# Designing a nanobody against an acidic face of a HicB antitoxin

The surface covered by this nanobody consists of a helix, neighbouring strands and their loops, all rich in glutamate and aspartate. It belongs to a HicB family antitoxin from a type II toxin-antitoxin system of Nocardiopsis. Nothing here is measured: all structures and outcomes come from computational prediction.

Target sequence: MPPSETLRLTARIWPEEDGFVIQCVENGVTTEGDTYEEALKNIQEAVELYYEDEDVDFDLIHPEAAVVPFAIRLSA

Starting nanobody: QVQLVESGGGLVQAGDSLRLACAASGITKRLYWMGWFRQAPGKEREYIARISYSGDNTYYADSVKGRYTISRDNAKNTAYLQMNSLKPEDTANYYCAANTPGDYPRFRESPGYWGQGTQVTVSS

Backbone model:
Amino acid sequence: MPPSETLRLTARIWPEEDGFVIQCVENGVTTEGDTYEEALKNIQEAVELYYEDEDVDFDLIHPEAAVVPFAIRLSA
Amino acid sequence: QVQLVESGGGLVQAGDSLRLACAASGITKRLYWMGWFRQAPGKEREYIARISYSGDNTYYADSVKGRYTISRDNAKNTAYLQMNSLKPEDTANYYCAANTPGDYPRFRESPGYWGQGTQVTVSS
């Protein structure tokens, strides 16, 4: 099977009451699921639907980017 | 501009069935979530059901689970709510709601688009 053309995107996901909210970093598309796995499935479907009506902005897609957590101290 | 128009409400007897429809028009972006809320007089609005674009993901409130079925027909931009085994407690104004893929906050809290509502009255 030849490689398909695949756009590699990044999601951030967090719990909210009764489920999970998930957002695609590169385009801001946001959706939800009742479970972690449902949210992952739903964001893929939602972003695919979004790009049926919107052009991909390749300037916002950085497939070589690292995701690096870091900490700060908040002052008053 | 997106308009959502509900239809199919009416007066029925307890135990009856009713099917609501919500037709969307003026669509410039596809609607990812479509769903239903209801509000009885003097009560807070209740989130009762939603369905994803593909139909693969659905939610039902406990108060209607097992009795109501949500579906959609994307060729007609229409969502449906099949309501079976209706009870007097189901009497309410029923509102269709929808989101595009980019809408936040969550659909259950603040949908991007609302219909004007259709009244369902269930007599005992």

Numbering is sequential along each chain and follows no antibody scheme. Residues belong to the binder unless marked as the target's.

At the start, CDR1 and CDR2 lie mainly along the helix, around target N42, E45 and L49, while CDR3 reaches across the strands to target E16, D18 and E32. Each trial modifies the working design, the best so far, and is compared with it.

## Trial 1: R106F

R106F is predicted to weaken binding. R106 in CDR3 forms salt bridges with target E16 and E32, hydrogen-bonds to the backbone of target E17 and rests against target V21. With phenylalanine, the nanobody has no reliable placement. The ring offers bulk without charge or hydrogen-bond donors, which probably suits this acidic site poorly.

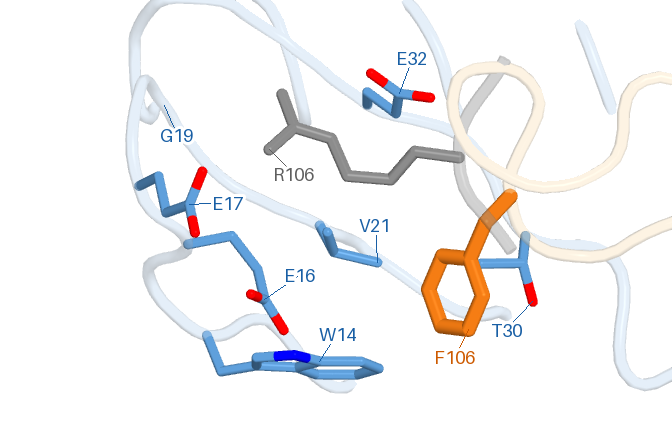
R106F, with the old side chain in gray, the new one in orange, and target residues including E16, V21 and E32 in blue. The close-ups each come from a single predicted structure, whose polar contacts are dashed; the description keeps to bonds found in a majority of the models.

## Trial 2: Y53I + Y59W

Y53I + Y59W gives a poorer predicted binder. In CDR2, Y53 leans on target L49, while Y59 only grazes target D34. The variant's binding geometry is uncertain. Isoleucine may cover the leucine less well, or tryptophan may be too bulky at the rim.

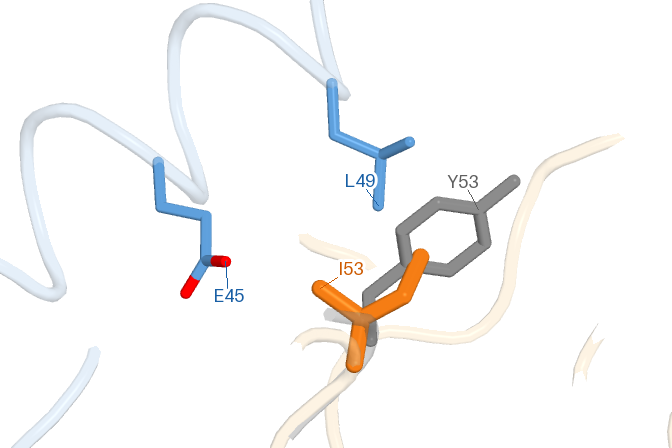
Y53I beside target E45 and L49.

## Trial 3: Y32G + W33M + S52H + R106K

Y32G + W33M + S52H + R106K is predicted to be severely damaging. Y32 hydrogen-bonds to target N42 and E45, W33 to target T31, and S52 sits just within reach of target E45. No convincing complex emerges once they are replaced. Lysine keeps the charge of R106 without its forked hydrogen-bonding group, but its own effect cannot be separated out.

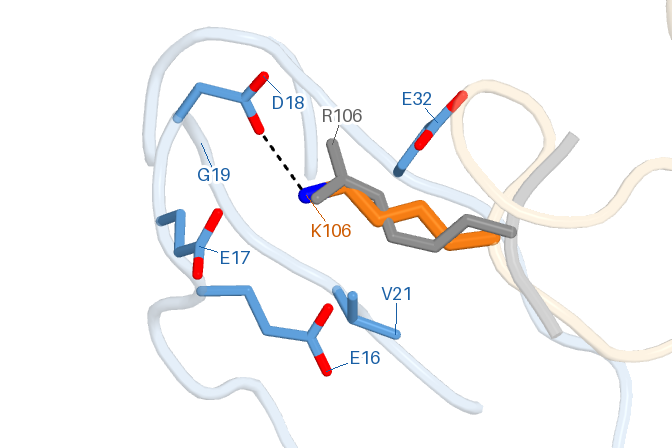
R106K near target E16, E17 and E32.

## Trial 4: Y32I + R50L + P101R + R108L

With Y32I + R50L + P101R + R108L, binding is predicted to weaken greatly. The leucines cannot form the salt bridges of R50, to target E32 and D34, or of R108, to target D18. Isoleucine lacks the hydroxyl of Y32, and a long arginine replaces the compact proline against target A46 and Y50. The variant docks unreliably, perhaps through both lost charge pairing and crowding.

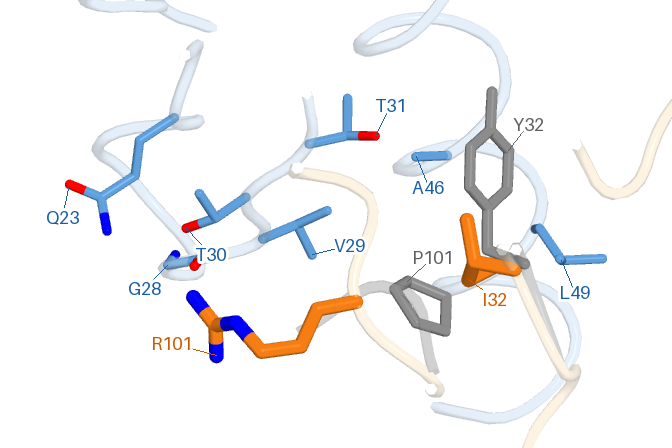
P101R and Y32I laid onto the earlier design's pose, near target T30, T31, A46 and L49.

## Trial 5: K29S + S52N + G102T + P105V

K29S + S52N + G102T + P105V is predicted to be damaging. Only K29 has a substantial contact to lose, a salt bridge with target E54. S52 and G102 touch the target lightly, and P105 has no consistent partner. Glycine and proline shape loops, so a disturbed CDR3 could also contribute to the variant's uncertain placement.

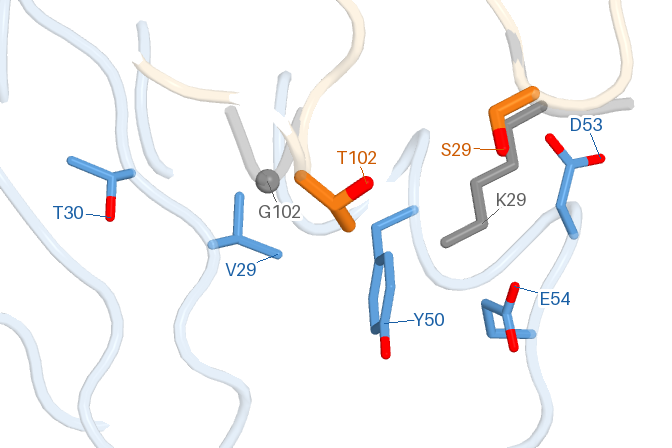
G102T and K29S with target V29, T30, D53 and E54.

## Trial 6: R30K + Y32E

R30K + Y32E is predicted to strengthen binding and becomes the working design. K30 keeps the salt bridge with target E52 and the packing against target L49, though a backbone hydrogen bond to target D53 disappears. Binder E32 still touches target A46, but trades the tyrosine's hydrogen bonds to the helix for one to target T31.

The neighbours adjust: K29 meets target D53, W33 shifts from target E32 to N42, and P101 gains target L49 while losing target A46 and its backbone bond to target T30. Adding an acid to this surface is counterintuitive. The new hydrogen bond may outweigh the repulsion, although either replacement could supply the gain.

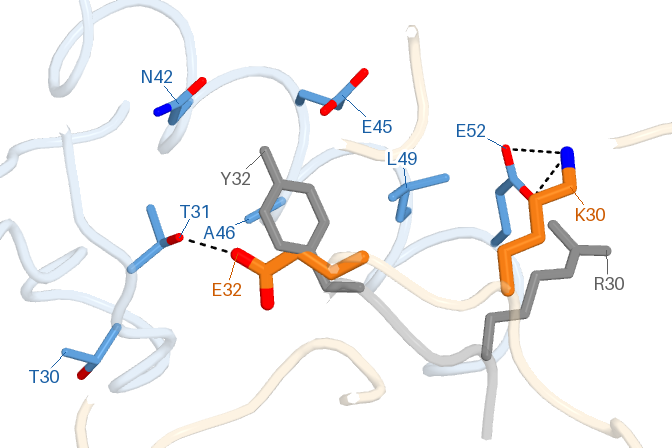
Y32E and R30K with target T31, A46, L49 and E52.

## Trial 7: E32M + Y53T + S54K + P101I

E32M + Y53T + S54K + P101I makes a much poorer predicted binder. Methionine cannot reproduce the glutamate's bond to target T31, and position 54 loses the small hydroxyl that engages target E45. Y53 and P101, both against target L49, change shape too. The variant cannot be placed with confidence, plausibly because its fit along the helix is spoiled.

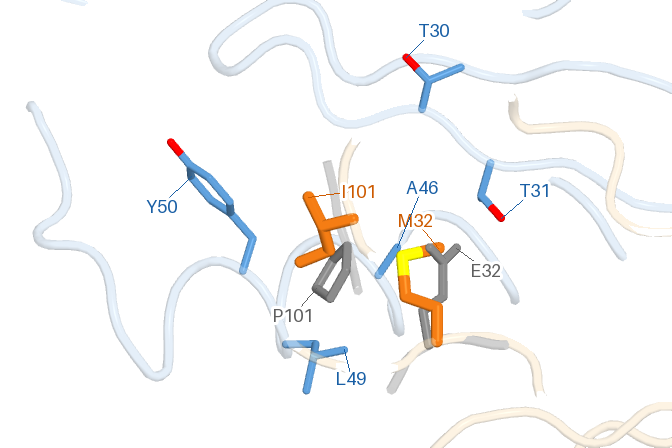
E32M and P101I near target T31, A46, L49 and Y50.

## Trial 8: Y104S + F107R

The pair Y104S + F107R is predicted to weaken binding sharply. In the working design, Y104 only brushes target T30, and F107 hydrogen-bonds to target E32 through its backbone. Arginine could in principle keep that bond, yet no dependable pose results. The phenyl ring may help support CDR3.

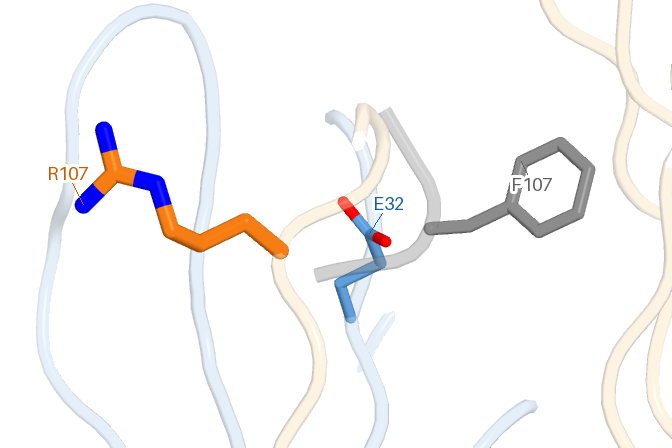
F107R laid onto the earlier design's pose, beside target E32.

## Trial 9: E32Y + N57S + Y104S + R106S

E32Y + N57S + Y104S + R106S yields a poorer predicted binder. Y32 gives up target T31 for the backbone of target N42 and packs along the helix. S57 hydrogen-bonds to target E38 and N42, K30 and S52 each gain a hydrogen bond, and S104 has no lasting contact. S106, however, loses the salt bridges to target E16 and E32. As in trial 1, losing this arginine is a likely cost.

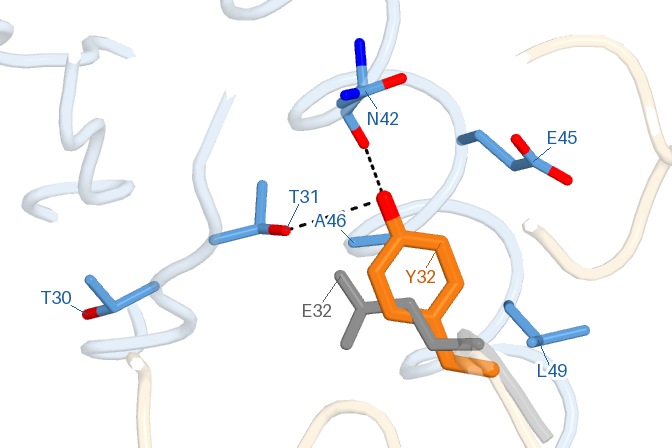
E32Y with target T31, N42, E45, A46 and L49.

## Trial 10: K29E + G102V + R106S + R108N

K29E + G102V + R106S + R108N is predicted to be highly damaging. It removes the positive partners of target E54 and D18, along with the arginine bridging target E16 and E32. Valine also replaces a glycine whose backbone now bonds to that of target T30. No trustworthy complex is found, consistent with a more negative binder facing an acidic surface.

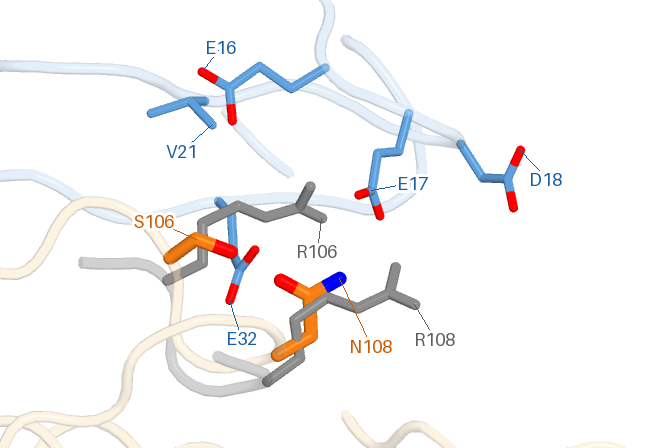
R106S and R108N near target E16, D18 and E32.

## Trial 11: E32Y + W33Q + N99L + R108G

The variant E32Y + W33Q + N99L + R108G is a far poorer predicted binder. Both side chains that hydrogen-bond to target T31 change, and glycine cannot pair with target D18. N99 has no persistent target contact, so any effect there is presumably indirect. The new arrangement is too uncertain to single out a cause.

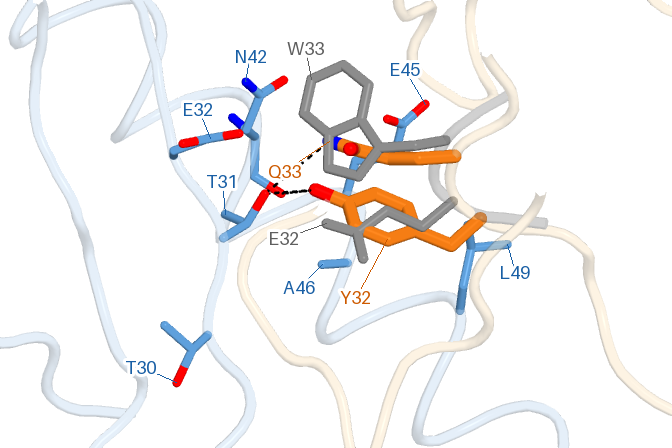
E32Y and W33Q with target T31, N42 and A46.

## Trial 12: K30R + E32Y + S52T + S110V

K30R + E32Y + S52T + S110V is predicted to weaken binding markedly. It reverses trial 6, removing the glutamate that bonds to target T31, and leaves the pose unresolved. S52 scarcely reaches target E45 and S110 has no regular partner. Since the starting design docks with R30 and Y32, the branched threonine or valine may add a penalty of its own.

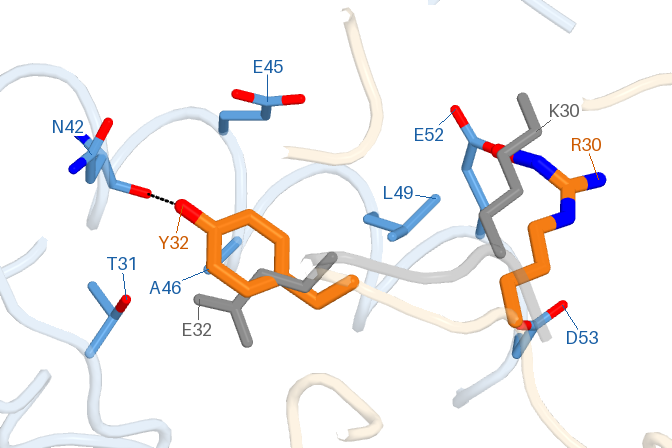
E32Y and K30R near target T31, L49 and E52.

## Trial 13: Y104S

Y104S alone is predicted to be damaging. Tyrosine and serine both merely skim target T30. Nearby, R106 loses its hydrogen bond to the backbone of target E17, while R108 gains a backbone bond to target E32. The cost may come from a small rearrangement of CDR3 in this sequence context.

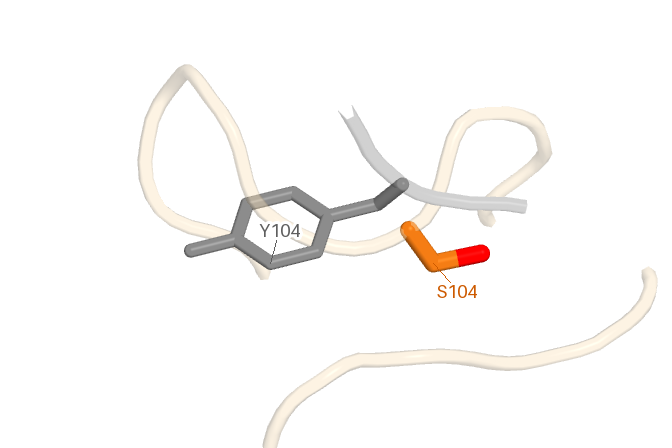
Y104S, with no target residue close enough to be drawn.

## Trial 14: D56H

D56H produces a poorer predicted binder. D56 in CDR2 lies at the edge of contact with target K41, and histidine finds no stable partner here. A weak attraction to the lysine may be lost, but the contacts explain little.

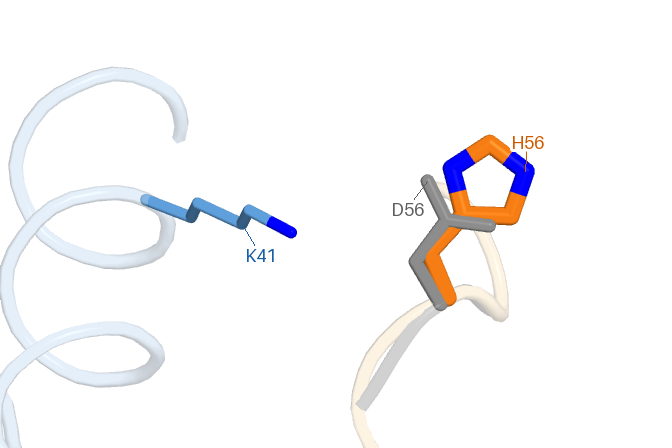
D56H beside target K41.

## Trial 15: Y59K

Y59K is predicted to weaken binding greatly. Y59 has only a glancing contact with target D34, and although lysine might seem a natural partner for that acid, the variant has no well-defined pose. So slight a contact does not explain the loss. The ring may instead support the nanobody's own binding surface.

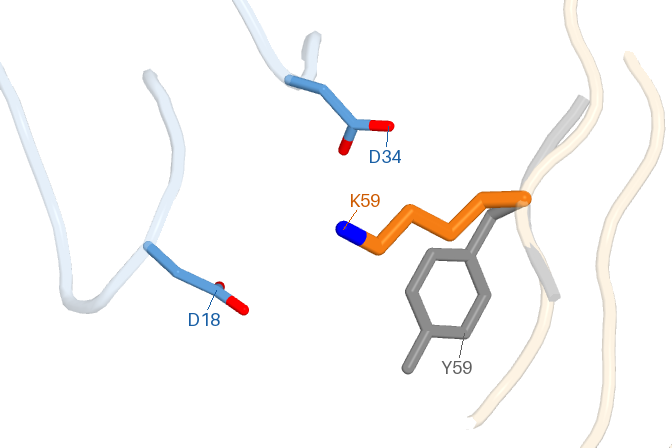
Y59K with target D18 and D34.

## Trial 16: D56H + N57S + Y104S + P105R

D56H + N57S + Y104S + P105R is predicted to be advantageous, and all four replacements enter the working design. Where proline had no steady partner, R105 forms a salt bridge with target E16 and lies against target T30. H56 now packs against target K41 and E45 and hydrogen-bonds to target N42. S57 largely releases the asparagine's hold on target E38 and N42, and S104 stays peripheral.

D56H and Y104S are each unfavorable alone, so context matters. The smaller S57 may make room for histidine, and S104 for arginine, or the new salt bridge may simply outweigh their costs.

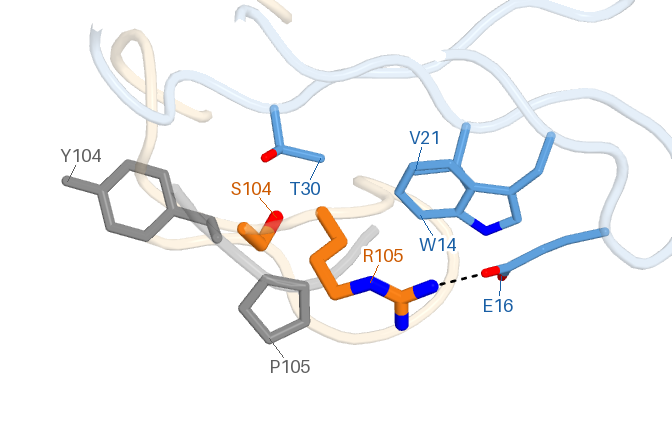
P105R and Y104S near target W14, E16, V21 and T30.

## Trial 17: Y53D + S54F + S57M + R108M

Y53D + S54F + S57M + R108M is predicted to be strongly damaging. Y53 covers target E45 and L49, so aspartate would put an acid beside an acid and a hydrophobic side chain. F54 lacks the hydroxyl that bonds to target E45, M108 cannot form a salt bridge with target D18, and M57 enlarges a lightly engaged position. Any of these could explain why no credible complex emerges.

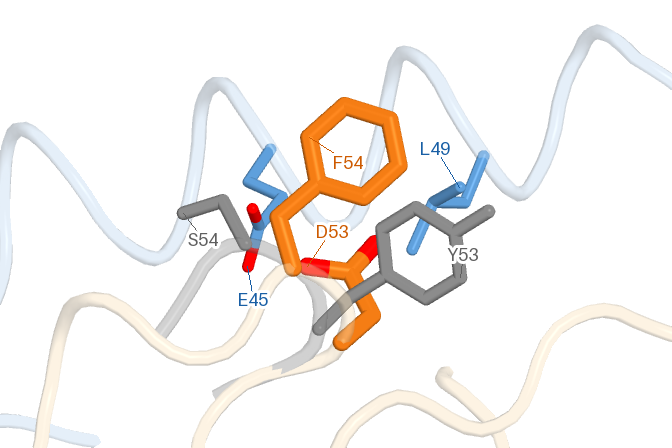
Y53D and S54F laid onto the earlier design's pose, beside target E45 and L49.

## Trial 18: L31F

L31F gives a better predicted binder and is kept. Neither leucine nor phenylalanine at this CDR1 position makes a sustained contact with the target, so the contacts do not account for the gain. The larger ring might steady the loop between K30 and binder E32.

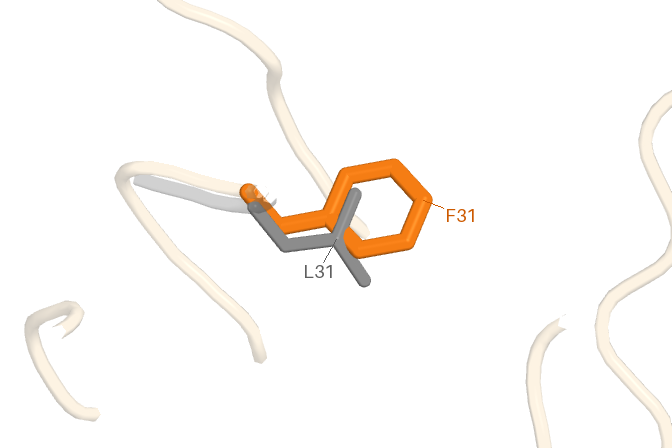
L31F, with no target residue near enough to be shown.

## The resulting design

The best design comes from trial 18 and carries R30K + L31F + Y32E + D56H + N57S + Y104S + P105R. It is a far better predicted binder than the starting nanobody, with a confidently modelled interface.

Final sequence: QVQLVESGGGLVQAGDSLRLACAASGITKKFEWMGWFRQAPGKEREYIARISYSGHSTYYADSVKGRYTISRDNAKNTAYLQMNSLKPEDTANYYCAANTPGDSRRFRESPGYWGQGTQVTVSS

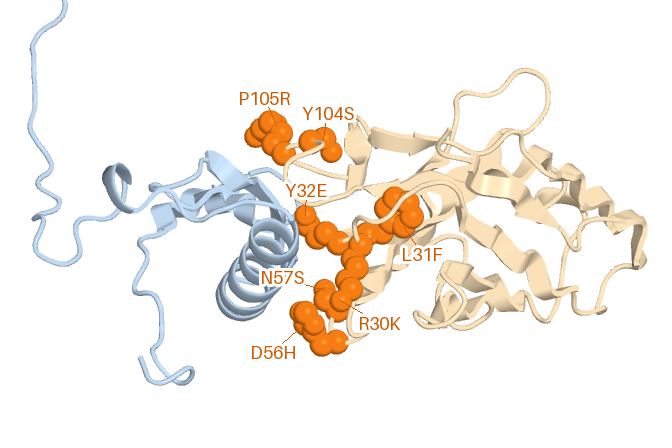
The whole final complex, with the target in pale blue, the binder in pale orange and the side chains that differ from the start as orange spheres.

## What this target wants from a binder

Over the acidic strands and loops, the predictions favor arginines: R105 and R106 at target E16, R106 also at target E32, R108 at target D18, and R50 at target D34. Of these, only R106 is tested alone.

Along the helix, they favor a mixture. Y53 and the compact P101 cover the patch around target L49, S54 and H56 hydrogen-bond to target E45 and N42 respectively, and K30 pairs with target E52. Between helix and strand, binder E32 and W33 both hydrogen-bond to target T31. Aromatic F31 and Y59 are preferred despite little or no direct contact.

The predictions argue against stripping positive charge from CDR3, and against combinations that replace Y53 or enlarge S54 or P101. Added positive charge is not favored everywhere, as Y59K shows. H56 and S104 are disfavored singly and are best kept with S57 and R105, the combination predicted to strengthen binding.